# Nanobody design against a PAS domain S-box protein

The target was a PAS domain S-box protein from a Gammaproteobacteria bacterium.

Target sequence: MNYSQEFENISDLIHNASVGIHFVNSDGIIIYANSTELEMLGYTEGEYIGHHTSEFQLEDHILCDMMTRLGQQETLKNYPAKVKAKQGVKYVLFNSTAYFKDEKFVHTRCFAADIYKPVYDAFVSHSEYFK

Starting nanobody, numbered sequentially rather than by an antibody scheme: DVQLQESGGGLVQAGGSLRLSCAASGSLSSFLLTGWWRQAPGKEREFVARIFKGGSTRLADSVKGRFTISIDSAENTLALQMNRLKPEDTAVYYCFAHGLRPYWGQGTQVTVSS

Predicted structure:
């Protein structure tokens, strides 16, 4: 029996996921964001999609580290970061992979979980990414 | 192993202009973040400007409106155009390229006389 017809299509699943999801292309441009990411950060589609991801990151070296690792096909697991939401700084954990086609980087698959600052602090102090 | 080499420094009178260049032994397009820092005598190294792949730039407040950062893909160089130079801009200027870790050039001296 083929059970793939018993659940919603993948794009609806992604768009309605309870965590933020966005994709960034090889030029650093945000090319997709689901409704949860937009609501979490307080941006409209026009304010977020089509813009360079560095507009929404507080720390250039952190953004550079994440994108470099993803471009080298490394999976990011619970990577702590600070982001610029419309209402101020938010703390997030990124869980991200990269999509490659014919060995060429196409875009990231970034999952963002909104977290409290003490949780962010705990992940920073135990992170392997900052050693 | 990446090697960075700055050029274009020198002595210039206040109000003048200089263009610094940074050449890399490998492709600069392999780095998402490149830029410039400077260090005046007896001071800590300070941020000047950076550019992300895709063209997003940021400059320090002290140089905004006077300095411009750019990448010339055809020449594989990072450039810093410095206009309306002031004696306070006197420093050694360092190119950087950042991947998993930063790489630094050896620096080029810029001296602005009053």
């Amino acid at each position: 029996m083929n059970y793939s017809q018993e659940f919603e299509n993948i794009s609806d699943l992604i768009h309605n996921a309870s965590v933020g999801i966005h994709f960034v292309n090889s030029d650093g441009i945000i090319i997709y964001a689901n409704s949860t990411e937009l609501e979490m950060l307080g941006y409209t589609e026009g304010e977020y999609i089509g813009h360079h991801t560095s507009e929404f990151q507080l720390e250039d070296h952190i953004l550079c580290d994440m994108m470099t690792r993803l471009g080298q096909q490394e999976t990011l697991k619970n990577y702590p970061a600070k982001v610029k939401a419309k209402q101020g700084v938010k703390y997030v954990l990124f869980n991200s992979t990269a999509y490659f086609k014919d060995e060429k980087f196409v875009h990231t698959r970034c999952f963002a979980a909104d977290i409290y600052k003490p949780v962010y602090d705990a992940f920073v102090s135990h992170s392997e990414y900052f050693k | 192993d990446v090697q960075l080499q700055e050029s274009g420094g020198g002595l210039v009178q206040a109000g003048g202009s200089l263009r610094l260049s940074c050449a890399a032994s490998g492709s600069l397009s392999s780095f998402l973040l490149t830029g410039w820092w400077r260090q005046a005598p007896g001071k800590e190294r300070e941020f000047v400007a950076r550019i992300f792949k895709g063209g997003s730039t940021r400059l320090a407040d002290s140089v905004k409106g006077r300095f411009t950062i750019s990448i010339d893909s055809a020449e594989n160089t990072l450039a810093l155009q410095m206009n309306r130079l002031k004696p306070e801009d006197t420093a050694v200027y360092y190119c950087f390229a950042h991947g998993l870790r930063p790489y630094w050039g050896q620096g080029t001296q810029v001296t602005v006389s009053s």

Every structure and effect on binding here is a computed best guess, and none was measured.

## CDR3 and the target helix around C64 and T68

Step 1. Incorporating H98->M was predicted to reduce affinity sharply. In the starting design, H98 of the binder's CDR3 loop rested against target C64. With methionine there, the nanobody could not be placed reliably on the target. A flexible chain may have been a poor substitute for a flat, polar ring. The starting design remained the current lead.

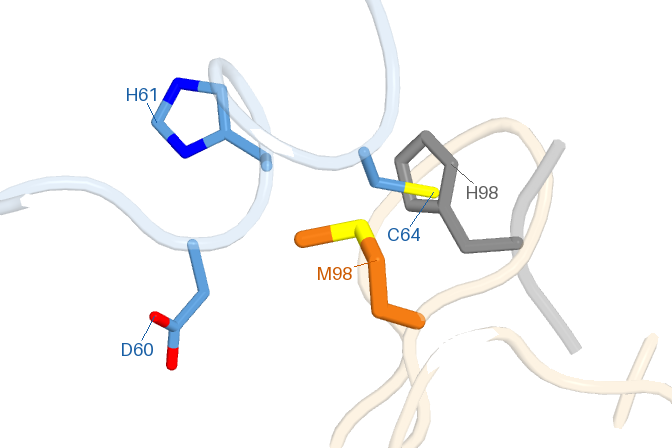
H98->M with target D60, H61 and C64, showing the old side chain in gray, the new one in orange and target residues in blue. These views use one predicted model apiece and draw its polar contacts as dashes; the description keeps to bonds found in a majority of the models.

Step 2. When G99->Y was introduced into the current lead, predicted binding weakened. This CDR3 glycine had only grazed target C64, D65 and T68, and the tyrosine variant gave no dependable arrangement to inspect. Replacing glycine adds bulk and restricts the backbone, which may not have suited the loop as it then stood. The swap was dropped.

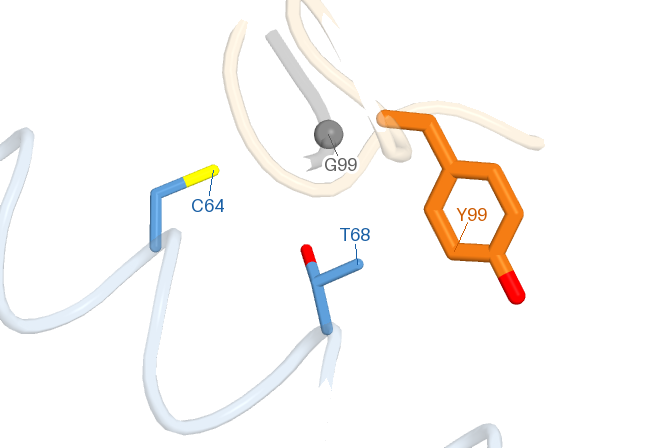
G99->Y, shown with target C64 and T68.

Step 3. The L100->N variant's modelled affinity seemed higher than that of the current lead. The CDR3 leucine had lain against target T68 and R69, whereas asparagine only brushed target T68 and Q72. A small amide plausibly suited this polar patch better than a hydrophobic side chain, despite touching it less. The variant became the current lead.

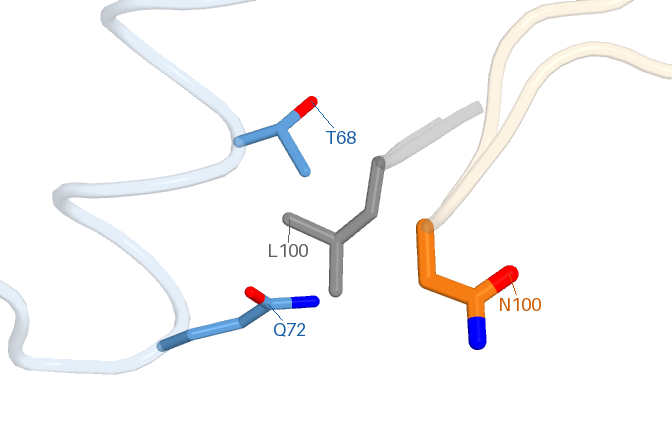
L100->N, shown with target T68 and Q72.

## CDR2, CDR1 and the surface around target H52 and D60

Step 4. G54->H was tried, and binding dropped steeply, per the model. Binder G54, in CDR2, had sat just within reach of the target's loop residues D27 and H52. With histidine, the placement of the nanobody became uncertain. There may have been too little room for a ring, or the turn may have needed backbone angles that favor glycine. G54 stayed.

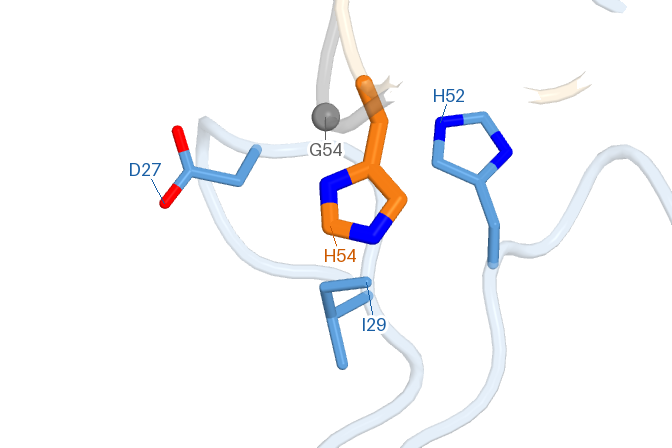
G54->H, shown with target D27, I29 and H52.

Step 5. Carrying L33->M, the modelled complex appeared more stable than that of the current lead. Both side chains at this CDR1 position pressed against target D60 and C64. Since the partners were unchanged, the gain may have come from fit: methionine is longer and unbranched, and can follow a surface more freely than leucine. The swap was kept.

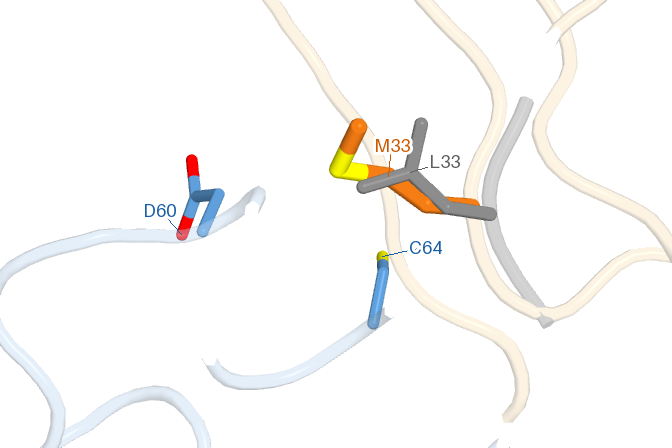
L33->M, shown with target D60 and C64.

Step 6. For S29->D, R58->K and G99->Y together, the prediction was that binding went up. Position 29 in CDR1 had no lasting contact before or after. R58 in CDR2 had formed a salt bridge with target D60, which lysine only just reached. Y99, like the glycine before it, skimmed target T68, while binder H98 gained a hydrogen bond to that threonine.

The new bond may have helped, but no single swap could be credited. Tyrosine at 99 had been unfavorable in step 2, so either its effect depended on its surroundings, which now included N100, or the other swaps outweighed it. All three entered the current lead.

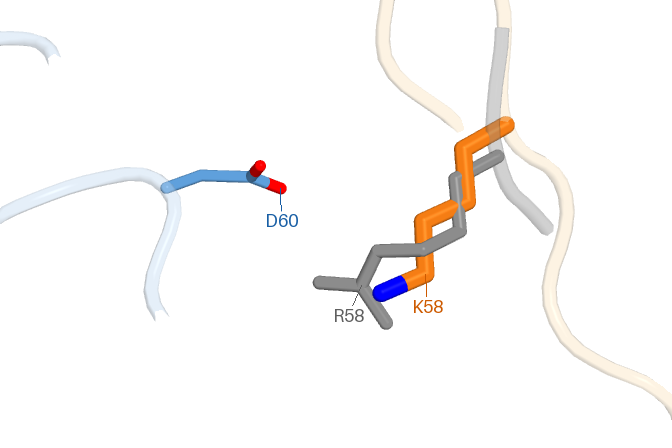
R58->K, shown with target D60.

Step 7. Incorporating R50->H, F52->L and H98->V was predicted to reduce affinity greatly. In CDR2, R50 had leaned on target D60 and formed a salt bridge with it, while F52 had spanned target H52, S54, D60, L63 and C64. Binder H98 had engaged target C64 and T68. No trustworthy complex emerged for the variant. Losing a charge pair and two rings at once probably removed too much, though the separate costs were unknown. None of the swaps was kept.

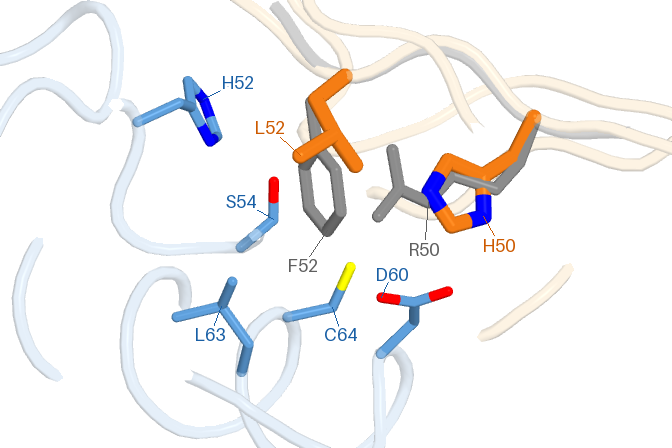
F52->L and R50->H, shown with target H52, S54, D60, L63 and C64.

## The outer parts of CDR1 and CDR3

Step 8. When F31->I and P102->D were introduced into the current lead, computed binding improved. Neither position 31 in CDR1 nor 102 in CDR3 touched the target consistently, before or after, and binder L32 lost its packing against target T68. The contacts did not explain the gain, although a shift in loop shape was one possibility. Both swaps were carried forward.

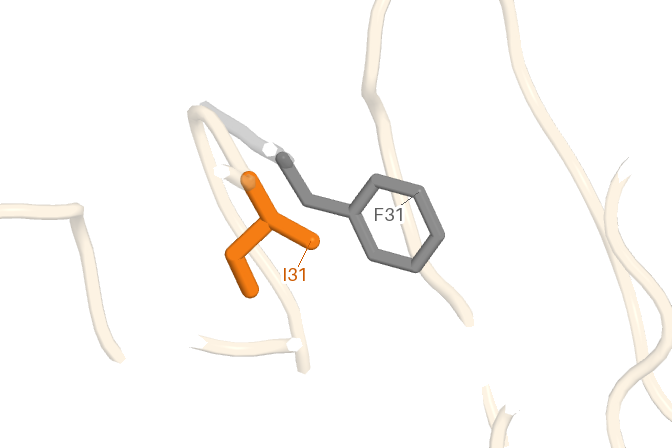
F31->I, with no target residue near enough to draw.

Step 9. With T34->I and R101->G, predicted affinity seemed about the same as that of the current lead. These positions, in CDR1 and CDR3 respectively, made no persistent contact in either form. That may be why even the loss of a large, charged side chain was tolerated. The current lead stood.

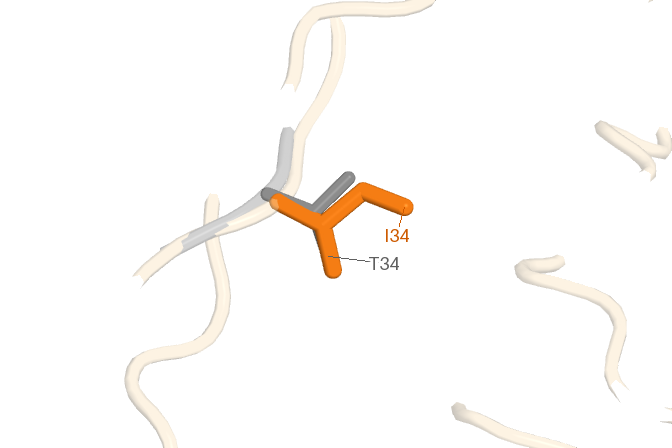
T34->I, with no target residue close enough to show.

## The center of the interface, around binder F52

Step 10. F52->I and G54->A were tried, and binding fell a long way, per the model. Binder F52 had covered the patch running from target H52 and S54 to D60, L63 and C64, and binder G54 had lightly touched target D27. The variant could not be positioned with any certainty. Isoleucine is hydrophobic but lacks a broad aromatic face, and step 4 had already suggested that position 54 was sensitive, so either swap could have been responsible. Both were discarded.

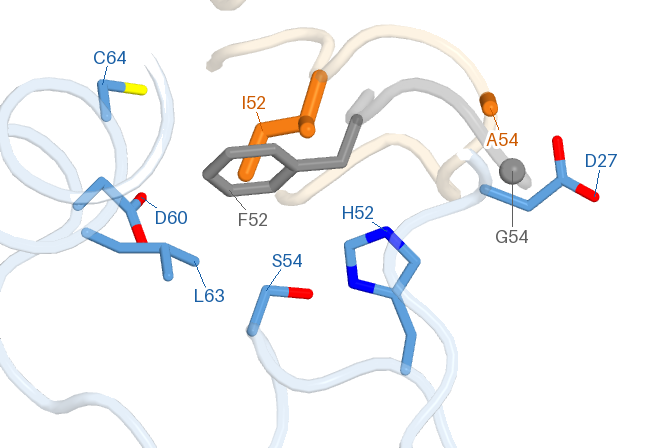
F52->I and G54->A, shown with target D27, H52, S54, D60, L63 and C64.

Step 11. Carrying I31->F, F52->N and K58->R, the predicted complex appeared far less stable than that of the current lead. Beforehand, I31 had made no regular contact and K58 had grazed target D60, while F52 filled the central patch. The new contacts could not be read reliably. Two swaps restored residues that earlier leads had tolerated, so suspicion fell mainly on the small, polar asparagine at 52, although it was not tested alone. The current lead was retained.

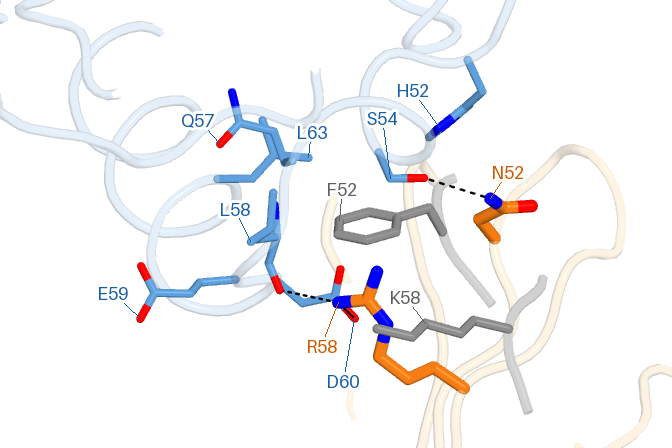
F52->N and K58->R, shown with target H52, S54, Q57, L58, E59, D60 and L63.

Step 12. For M33->I, F52->T and H98->Y, the computed call was that binding went far down. All three original residues had lain against target C64, with M33 and F52 also meeting target D60, and H98 hydrogen bonding to target T68. The variant had no convincing bound arrangement. Isoleucine and threonine branch close to the backbone and tyrosine is larger than histidine, so together they probably spoiled the fit around the helix. The swaps were set aside.

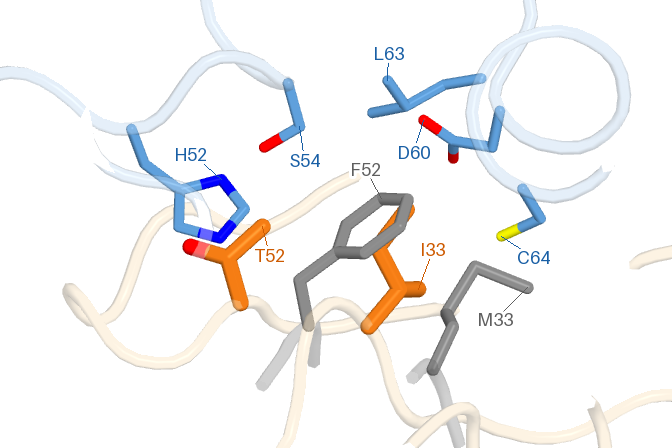
F52->T and M33->I, shown with target H52, S54, D60, L63 and C64.

## Polar contacts and the flanks of the loops

Step 13. Incorporating S56->A, Y99->I and N100->S was expected to reduce affinity. In CDR2, alanine still sat against target H52 but lacked the hydroxyl of S56, and the hydrogen bond to target S54 disappeared. In CDR3, I99 kept the faint contact with target T68, and S100 those with T68 and Q72. Binder R50 also stopped packing against target D60. The changes on the CDR2 side offered the likeliest explanation, though no swap was isolated. None was adopted.

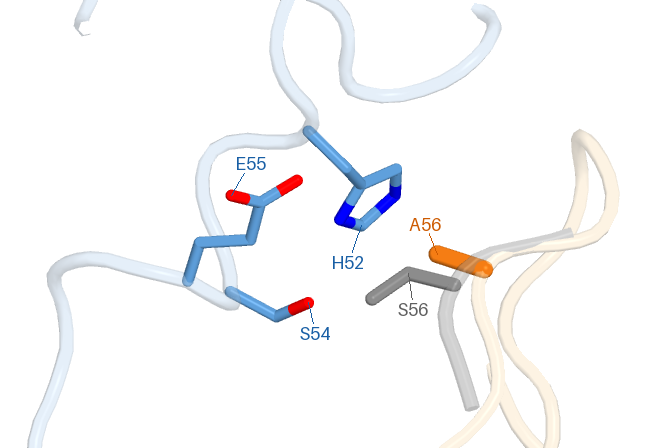
S56->A, shown with target H52, S54 and E55.

Step 14. When T34->I alone was introduced into the current lead, predicted binding was essentially unchanged. Neither residue held a contact with the target. Both are beta-branched, so the swap may have left CDR1 much as it was, in keeping with step 9. The current lead did not change.

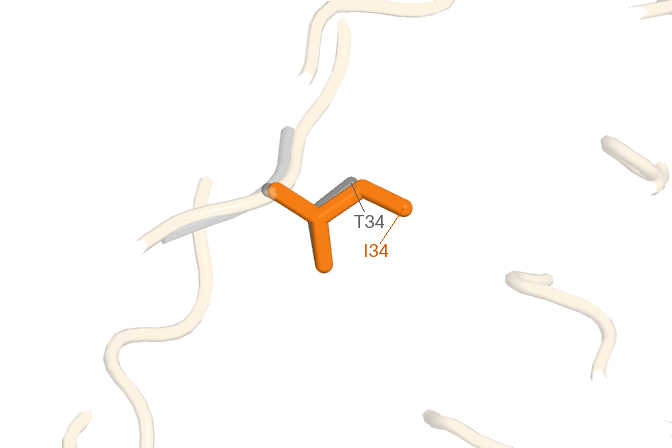
T34->I in CDR1, with no target residue within drawing range.

Step 15. The variant with L28->I and R101->G seemed to match the current lead in modelled affinity. Neither position, in CDR1 and CDR3 respectively, engaged the target steadily before or after. Elsewhere, binder Y99 gained a backbone hydrogen bond to target T68, and binder N100 a hydrogen bond to target Q72. These brought no net benefit, perhaps because exposed polar groups can bond about as well to water. The variant was not taken forward.

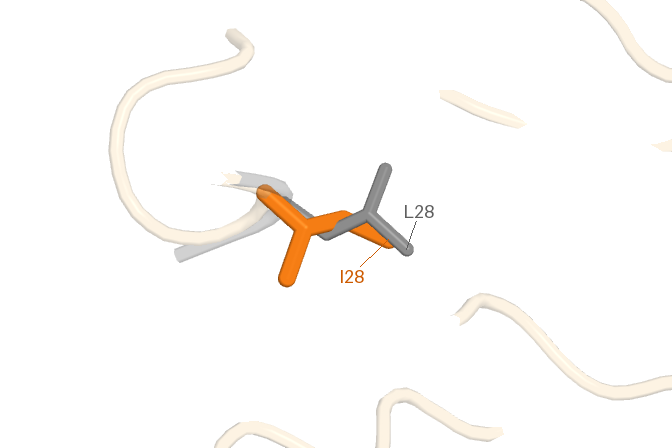
L28->I, with no target residue near enough to draw.

Step 16. R50->H, K53->Y and H98->V were tried, and modelled binding dropped heavily. K53 in CDR2 had hydrogen bonded to the backbone of target S26 and, through its own backbone, to target H52. Binder R50 had paired with target D60, and binder H98 had met target C64 and T68. No credible placement was found for the variant.

Histidine is shorter than arginine and mostly uncharged, and valine's side chain cannot hydrogen bond. Those two swaps had also appeared in step 7 and might have accounted for the loss, leaving the effect of K53->Y unknown. All three were rejected.

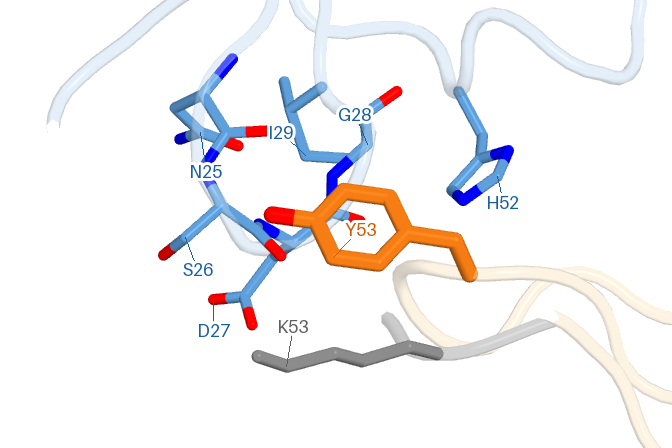
K53->Y, shown with target N25, S26, D27, G28, I29 and H52.

Step 17. Carrying L28->I, T34->I and Y99->D, the computed complex appeared more stable than that of the current lead. The two CDR1 positions still had no sustained contact, and aspartate at 99 gave up the tyrosine's light touch on target T68. The contacts did not account for the improvement. The CDR1 swaps had appeared in neutral variants before, which hinted at a role for D99, but a combined effect remained possible. All three were kept.

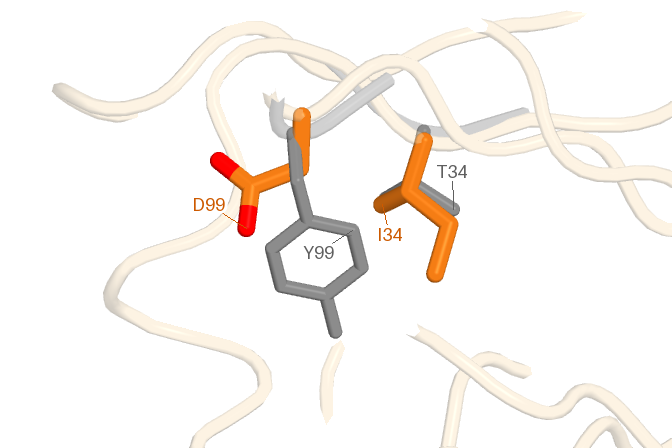
Y99->D and T34->I, with no target residue close enough to show.

## The whole interface

The design from step 17 was the best overall: DVQLQESGGGLVQAGGSLRLSCAASGSIDSILMIGWWRQAPGKEREFVARIFKGGSTKLADSVKGRFTISIDSAENTLALQMNRLKPEDTAVYYCFAHDNRDYWGQGTQVTVSS

It differed from the start by L28->I, S29->D, F31->I, L33->M, T34->I, R58->K, G99->D, L100->N and P102->D. Its predicted binding was far better than the starting nanobody's, and its interface was modelled with confidence.

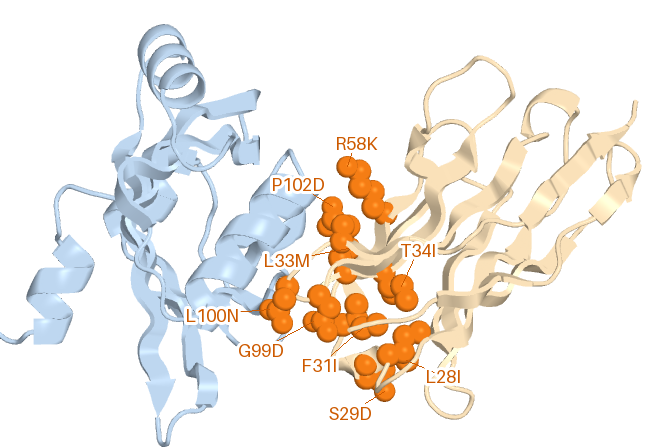
The whole final complex, with the target in pale blue, the binder in pale orange and the side chains that differ from the start as orange spheres.

## What the target wanted from a binder

The predictions favored a CDR2 with aromatic F52 spread across target H52, S54, D60, L63 and C64, and with long, positively charged R50 paired to target D60. Binder S56 supplied a small hydroxyl for target S54 while resting on target H52, which the backbone of binder K53 also bonded to. Along the target helix, they favored hydrophobic L32 against C64 and M67, flexible M33 against D60 and C64, and the polar ring of H98 against C64 with a hydrogen bond to T68.

At the edge, asparagine was preferred to leucine at binder position 100. Aspartates at 29, 99 and 102 accompanied gains, though always alongside other swaps and without steady contacts. A second salt bridge to target D60, from binder position 58, was dispensable.

The clearest swaps to avoid were H98->M and G54->H, each predicted to be very costly alone. Every variant that replaced binder R50, F52 or S56 also fared worse, although each carried other changes. Overall, the predictions favored preserving these central residues and the glycine at 54 while varying the loop positions around them.